Mutating a minibinder against cystatin A

The target is avian cystatin A: MVLGNNFSGRPSSEPLHISKKFPATMMTGGLSDPKPATAEVQHLADQVKPQLESRENKTYQTFTAIIYRTQVVAGTNYFIKVQISDEYIHLKIFQALPHENQHPSLTGYQTGKTRDDPLVYF

The starting design is a 94-residue minibinder: DIIRRALRVFNRFFYEFLREVREVDPEAAENIEEMYEELERQAPDDLALLMYFIEQLLKFLSKDPEFRRIARRYRRLWRKYRRYFLRVIRRAFQ

A model of the two together, with the target as the first chain:
């Protein structure tokens, strides 16, 4: 028979309690399900288009948002599939909280994507 | 690179905070450290995600009587770090 497991004031049981009680969103939310792009998402893509064009040293005549996913961070990460031709680019865009009045930032991108390549975390 | 430098600044802030938690409750500190290490494995170099993690962690701990004082102090300190990290994110590609 094990003694001692019912004593009040035991110092050590809280650590498992803390880790099990942390909300899943504390690490981060997972990516949302993919959703069709909206006018708002197209606008977001257009705001970072100059940053992408500068990095790639290209001008994109077609720049159509197709599908997006979101992730809660210290604002919102947007992952957007953009069509530039029969080829696609995946964008990662950070937008800070509304009261911070920050323009969206292009924080990553992947070129050479196909229509069927899934949006995944990067 | 400005992202790598910012990641080192975050790491310093985190481990300074963690050291104070460890003085109060070593097992809680170990669990928190494991969460951070898992986050780094899943999403290396994602500064906005690390910012979210520490903000949620400090908010959560500020409601716990055992950690409230430490958590509230580090939430106040965090304000200038948040401004710095937002500037880094804005400039990372420009």
């Amino acid at each position: 028979m094990v003694l001692g497991n019912n004593f009040s004031g035991r110092p050590s049981s809280e650590p498992l309690h803390i880790s099990k009680k942390f909300p899943a969103t504390m690490m981060t939310g997972g990516l949302s399900d993919p959703k069709p792009a909206t006018a708002e998402v197209q606008h977001l893509a257009d705001q970072v288009k100059p940053q992408l064009e500068s990095r790639e040293n290209k001008t994109y005549q077609t720049f159509t948002a197709i599908i997006y996913r979101t992730q809660v961070v210290a604002g919102t990460n947007y992952f957007i599939k953009v069509q530039i031709s029969d080829e696609y680019i995946h964008l990662k865009i950070f937008q800070a909280l509304p009261h911070e009045n920050q323009h969206p930032s292009l924080t990553g991108y992947q070129t050479g994507k196909t229509r069927d390549d899934p949006l995944v975390y990067f | 690179d400005i992202i790598r430098r910012a990641l080192r600044v975050f790491n310093r802030f985190f481990y300074e905070f963690l050291r104070e938690v460890r003085e109060v409750d070593p097992e809680a500190a170990e669990n928190i450290e494991e969460m951070y290490e898992e986050l780094e494995r899943q999403a290396p170099d994602d500064l906005a995600l690390l910012m979210y993690f520490i903000e949620q962690l400090l908010k959560f701990l500020s409601k716990d009587p055992e950690f409230r004082r430490i958590a509230r102090r580090y939430r106040r300190l965090w304000r200038k770090y948040r401004r710095y990290f937002l500037r880094v994110i804005r400039r990372a590609f420009q």

All the structures and binding effects described here are computed predictions, and none has been measured.

The first mutation, Y52G, is worth a look because it improves predicted binding. In the binder's third helix, the tyrosine lies against target residues M26, T28, V72 and V73, whereas glycine only grazes V73 and A74. Since less contact does better, the ring may have been crowding this part of the interface. This design becomes the template, the best so far and the base for further mutations.

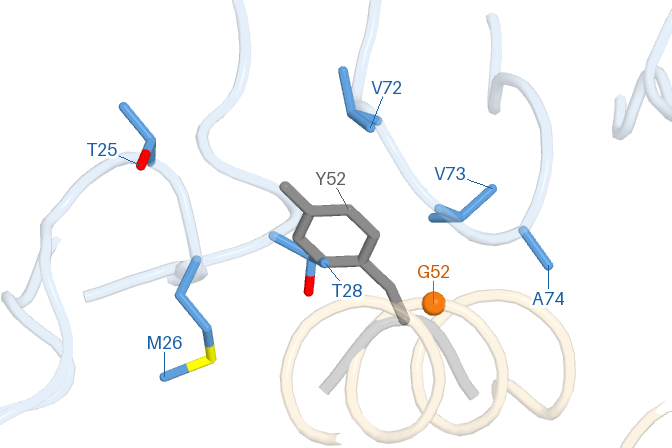
Y52G near target M26, T28, V73 and A74, with the old residue in gray, the new one in orange and the target in blue. In every panel, a dashed line is a polar contact in that particular model; the text goes by what most predictions agree on, which may be fewer bonds.

Given A43Q and F93Y in round two, predicted binding rises. Q43, in a binder loop, keeps alanine's contact with target Y121 and uses its amide to hydrogen bond with target Q71. In the fourth helix, Y93 still rests against target L106 and T107 and adds S105. The binder also shifts, and its D46 loses a hydrogen bond to target Y121. Either mutation could account for the gain, and both join the template.

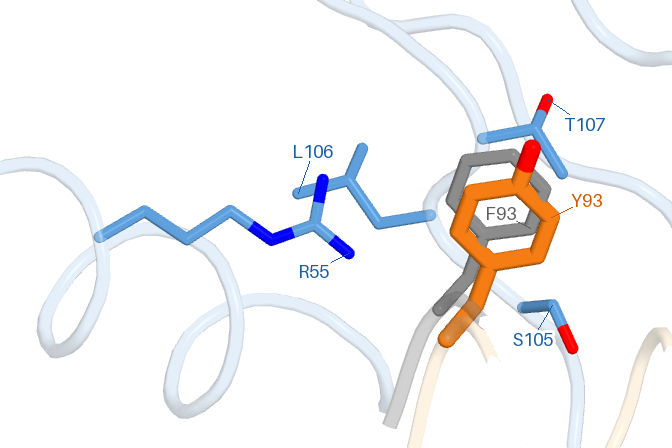
F93Y beside target R55, S105, L106 and T107.

After L49Y and E55K, both in the third helix, the binder is predicted to hold on far more loosely than the template does. Leucine 49 touches only target V73, while tyrosine also reaches T28 and Q71. Position 55 reverses its charge and trades a faint contact with target A74 for one with L97. The ring may be too bulky here, though the charge change could also be responsible. Neither is kept.

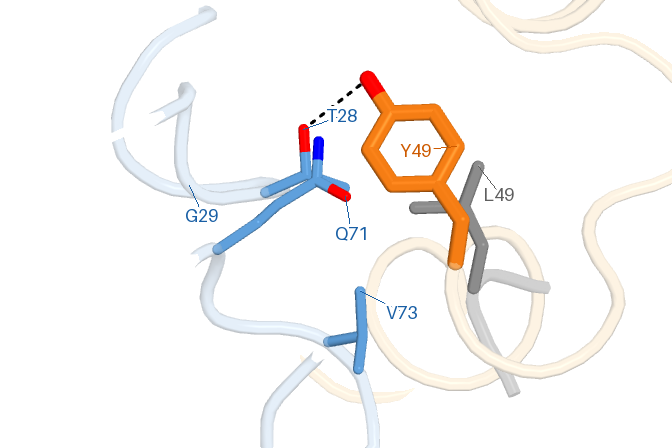
L49Y with target T28, G29, Q71 and V73.

With L86A in place, predicted binding falls sharply. This fourth-helix leucine sits against target F94 and E100 and has a backbone hydrogen bond with Q102, while alanine makes no lasting contact. The binder shifts, and its I32 and F60 let go of target F22. New hydrogen bonds from binder N31 to the target backbone apparently cannot replace the lost hydrophobic packing, so L86 stays.

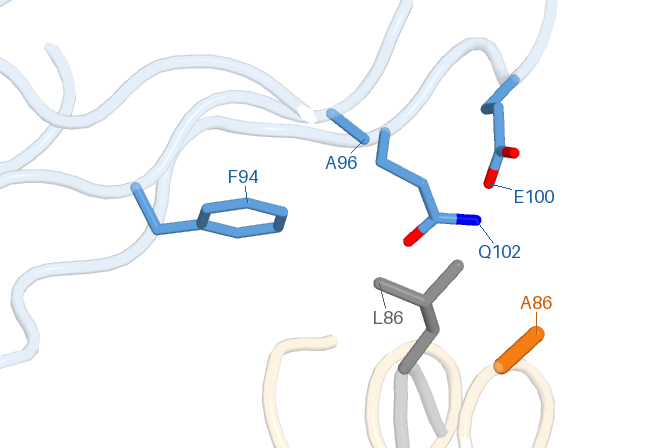
L86A with target F94, A96, E100 and Q102.

Round five pairs N31Q with M35W in the second helix, and together they don't move predicted binding. Position 31 loosens its contact with target F22. Methionine 35 reaches target I18, F22, M26 and M27, but the larger, stiffer tryptophan meets only F22 and M27. This patch seems to tolerate some rearrangement, and the template is unchanged.

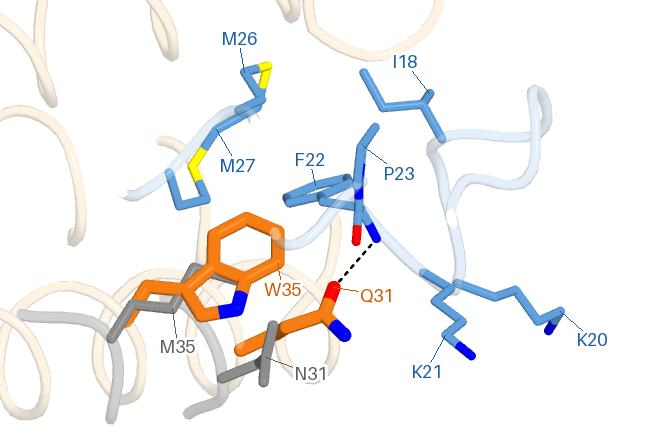
M35W and N31Q near target I18, F22, M26 and M27.

Modelled binding, given Q43F and L86F, drops steeply. F43 gives up the hydrogen bond to target Q71 and lies against G29, L31 and Y121. F86 keeps leucine's neighbours, target F94, E100 and Q102, but the binder moves and loses some packing against target F22, M26 and M27. This round alone cannot divide the blame, and both mutations are discarded.

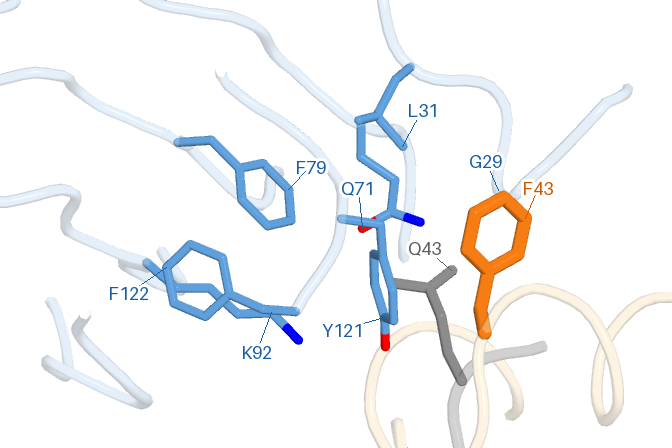
Q43F among target G29, L31, Q71 and Y121.

After Q43F alone, the binder is again expected to grip far more loosely than the template does. The ring touches target G29 and Y121 but has no polar group to offer Q71. Binder D46 regains its hydrogen bond to target Y121, without rescuing the design. The site probably suits a slim, polar side chain, so Q43 stays. Because Q43F is enough for a large loss, the effect of L86F remains unknown.

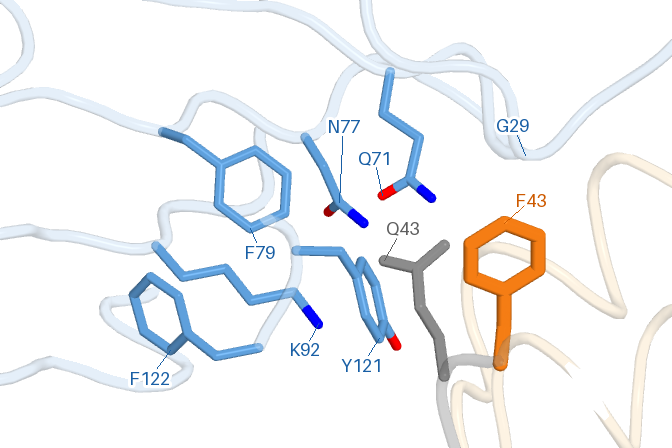
Q43F with target G29, Q71, K92 and Y121.

With L49I and L57F in place in the third helix, predicted binding falls a long way. Isoleucine 49 still meets target V73, and phenylalanine 57 still meets target F22 and M26, so the contacts don't explain the loss. Both swaps stay hydrophobic, which leaves side-chain shape at either site as a possible cause. The template keeps both leucines.

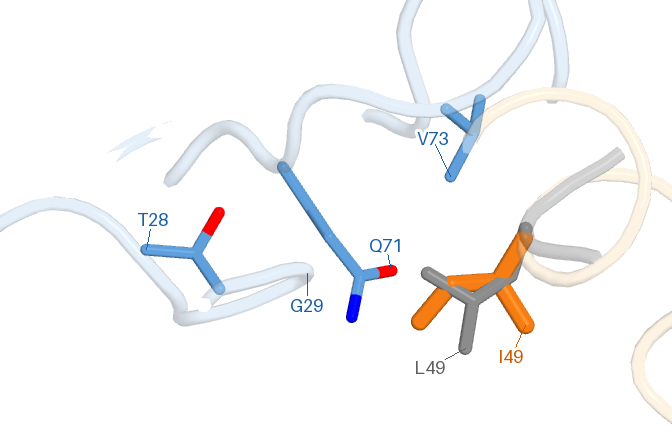
L49I beside target T28, G29, Q71 and V73.

Round nine tries I32S, which makes no real difference to predicted binding. The second-helix isoleucine leans on target F22, while the small, polar serine hardly reaches it, and binder L61 loses touch with that ring too. Neither contact appears essential, but the mutation brings no gain and is not carried forward.

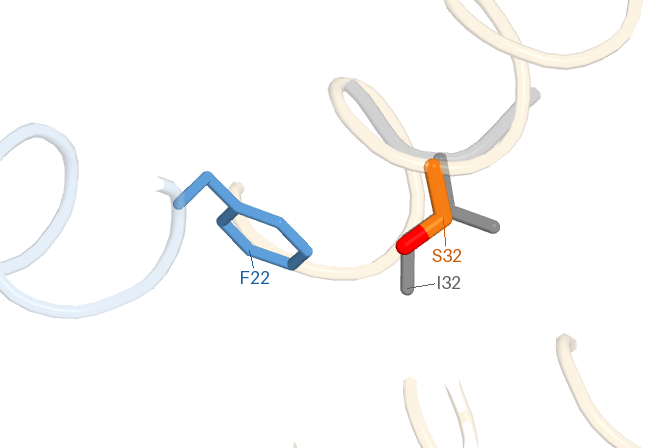
I32S next to target F22.

Given G52Y, which restores the starting residue, computed binding drops. Glycine only skims target T28, V73 and A74, and tyrosine presses against V72 and V73. The result agrees with round one and supports the idea that the third helix fits better without a large side chain here. G52 stays.

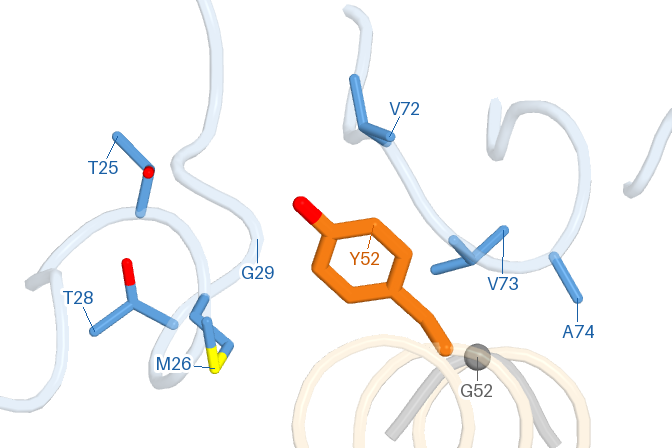
G52Y near target T28, V72, V73 and A74.

After N31Q by itself, the modelled binder holds on about as tightly as the template does. Glutamine, one carbon longer than asparagine, keeps the contact with target F22 and adds a hydrogen bond to S19. Such a bond may gain little if it merely replaces one with water. The template retains N31.

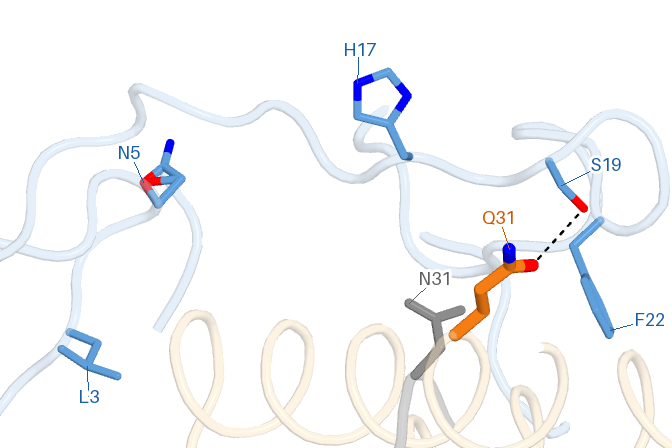
N31Q with target H17, S19 and F22.

With Q42L in place at the end of the second helix, predicted binding falls. Both side chains make only glancing contact with target Y121, and elsewhere binder L61 parts from target F22. That same contact was lost harmlessly in round nine, so the contacts offer no clear explanation. The mutation is dropped.

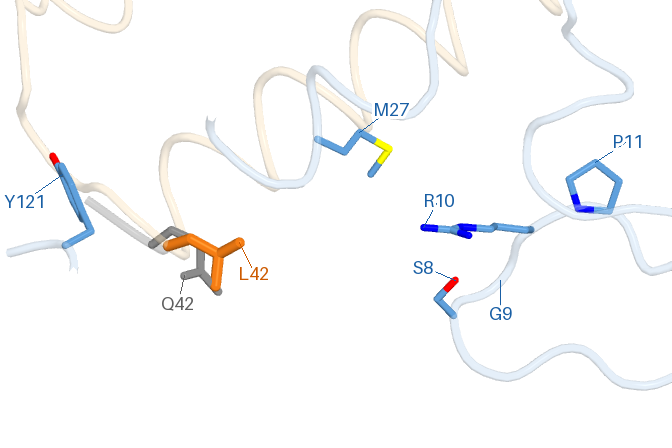
Q42L near target R10, P11, M27 and Y121.

A48I and E66Q are worth a look as a pair, because they leave predicted binding where it was. In the third helix, I48 keeps alanine's contacts with target V73 and F94 but loses the backbone-to-backbone hydrogen bond with A74. The neutral Q66, in a loop, gives up a salt bridge to target K21. The binder shifts, breaking the bond from its Q43 to target Q71, while its N31 bonds to the backbone of target I18 and S19. Gains and losses may cancel, and the template stands.

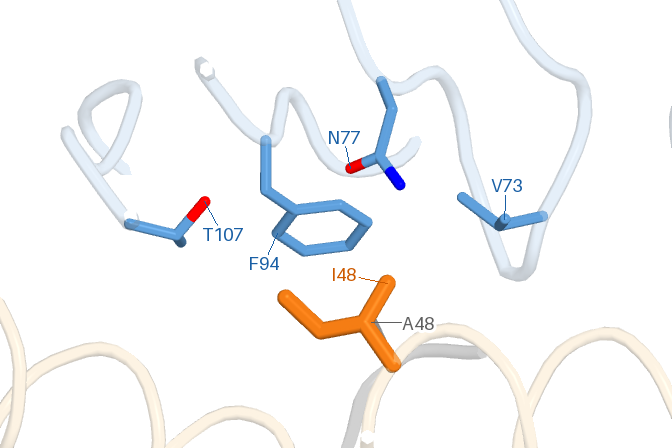
A48I among target V73, N77, F94 and T107.

Predicted binding, given E27F, stays level. This second-helix glutamate has no stable contact with the target, and phenylalanine only brushes target I18. The ring probably buries too little surface to matter, and it is not adopted.

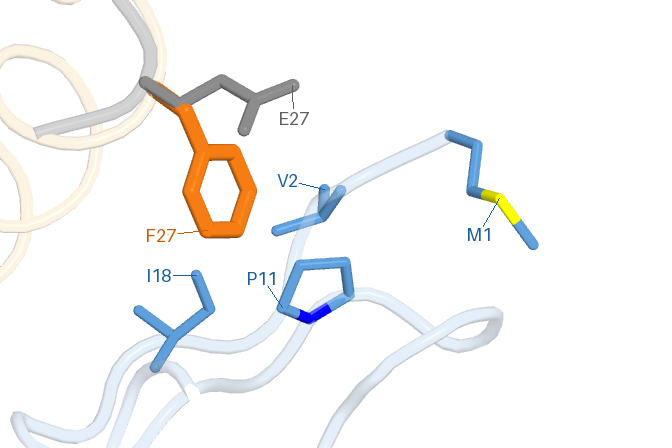
E27F with target M1, V2, P11 and I18.

After L49V, the binder is predicted to hold on more tightly than the template does. Valine keeps leucine's contact with target V73 using one carbon fewer. As the binder resettles, its D46 hydrogen bonds to target Y121 in place of N77, and its R82 comes to rest against target A74. A smaller residue may let the third helix seat better, which would also fit the losses in the pairs containing tyrosine or isoleucine here. V49 enters the template.

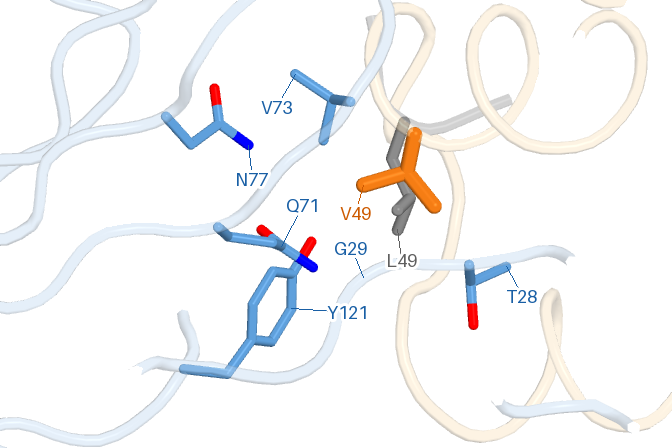
L49V with target T28, Q71, V73, N77 and Y121.

With L61K and Y93F in place, computed binding falls. Neither leucine nor lysine at position 61, in the third helix, makes a consistent contact with the target. F93 stays against target L106 and T107, but the binder shifts and the backbone hydrogen bond with target R55 disappears. Tyrosine may be the better residue, although the new lysine could also be disturbing the binder. Both mutations are set aside.

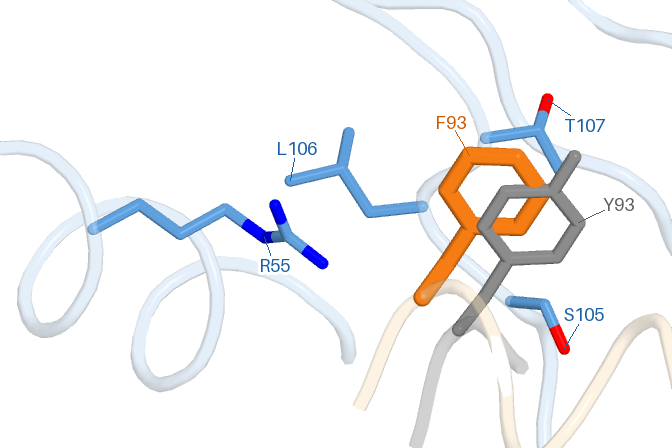
Y93F beside target R55, S105, L106 and T107.

Round seventeen combines L57V and R90H, which don't move predicted binding. Shortening position 57 removes its contact with target M27, while histidine 90, in the fourth helix, touches target Q102 as arginine does. Both positions seem to allow some latitude, at least together, and the template stays as it is.

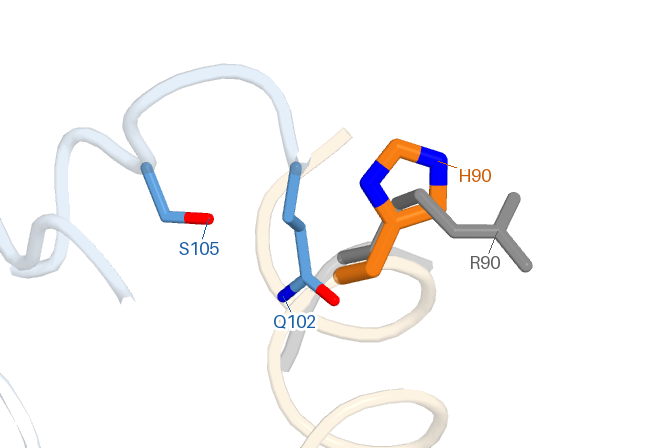
R90H next to target Q102 and S105.

Given D1S, expected binding stays level. The binder's first residue does not engage the target as either aspartate or serine, so removing its charge plausibly has little bearing on the interface. D1 remains.

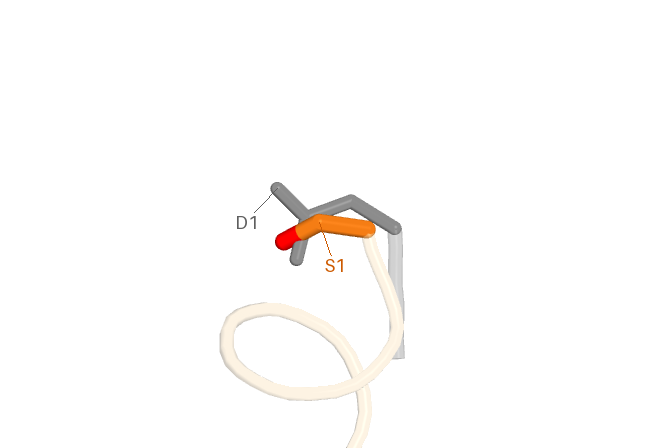
D1S, with no target residue near enough to be drawn.

After A28L, the binder's predicted hold is about as tight as the template's. The second-helix alanine has no regular partner on the target, whereas leucine reaches target K20 and K21 and has a backbone hydrogen bond with S19. Other binder residues gain contacts with target F22 and M27. The contacts don't reveal why this brings no benefit, and the mutation is left out.

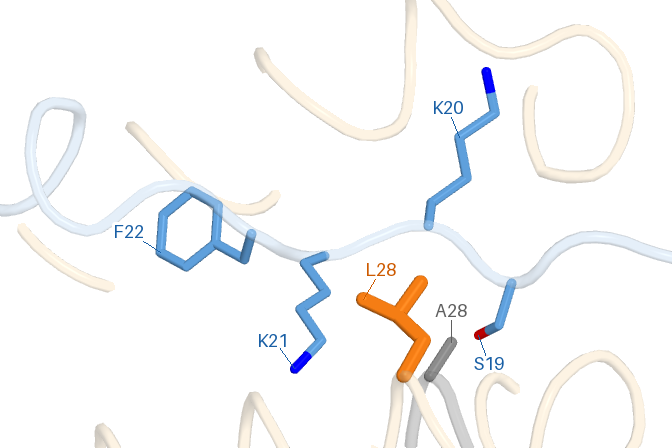
A28L with target S19, K20, K21 and F22.

The best design overall is the template from round fifteen, carrying A43Q, L49V, Y52G and F93Y. It is predicted to bind far better than the starting design, and its interface is modelled with confidence.

Its sequence is: DIIRRALRVFNRFFYEFLREVREVDPEAAENIEEMYEELERQQPDDLAVLMGFIEQLLKFLSKDPEFRRIARRYRRLWRKYRRYFLRVIRRAYQ

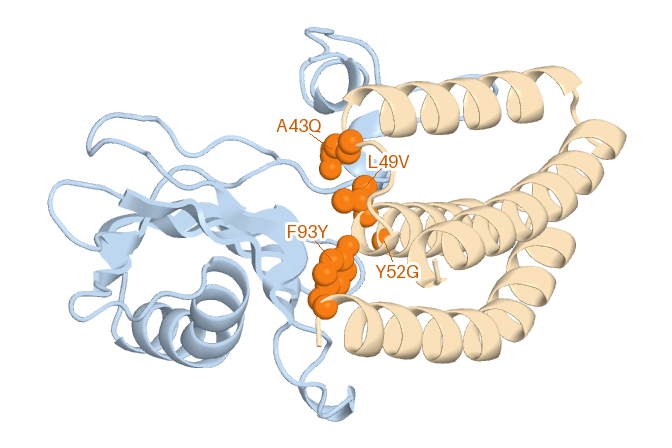
The final complex, with the target in pale blue, the binder in pale orange and the side chains that differ from the start as orange spheres.

Against this target, the predictions favor small residues where the binder's third helix passes target V73 and A74. Glycine beats tyrosine at position 52, and valine beats leucine at 49, each in a single mutation. Nearby, binder A48 makes a backbone hydrogen bond with target A74. In the preceding loop, the favored design is polar: Q43 hydrogen bonds to target Q71, and D46, which was never varied, forms a salt bridge with target K92 and a hydrogen bond with Y121.

On the fourth helix, the predictions favor a substantial hydrophobic side chain at 86, where leucine covers target F94. Tyrosine at 93, against target L106 and T107, belongs to the better design in both comparisons, though it is never tested alone. Binder R82 adds a salt bridge to target E100, and binder M35, F53 and F60 cover the hydrophobic patch around target F22 and M27, roles that rest on the modelled structure.

The changes to avoid are an aromatic ring at binder position 43 or 52, alanine at 86, leucine at 42 and, less certainly, anything larger than valine at 49. Extra contacts from binder positions 27, 28 and 31 bring no predicted gain. What the predictions favor is a compact fit beside target V73, with a hydrogen-bonding partner for target Q71 and hydrophobic cover for target F94.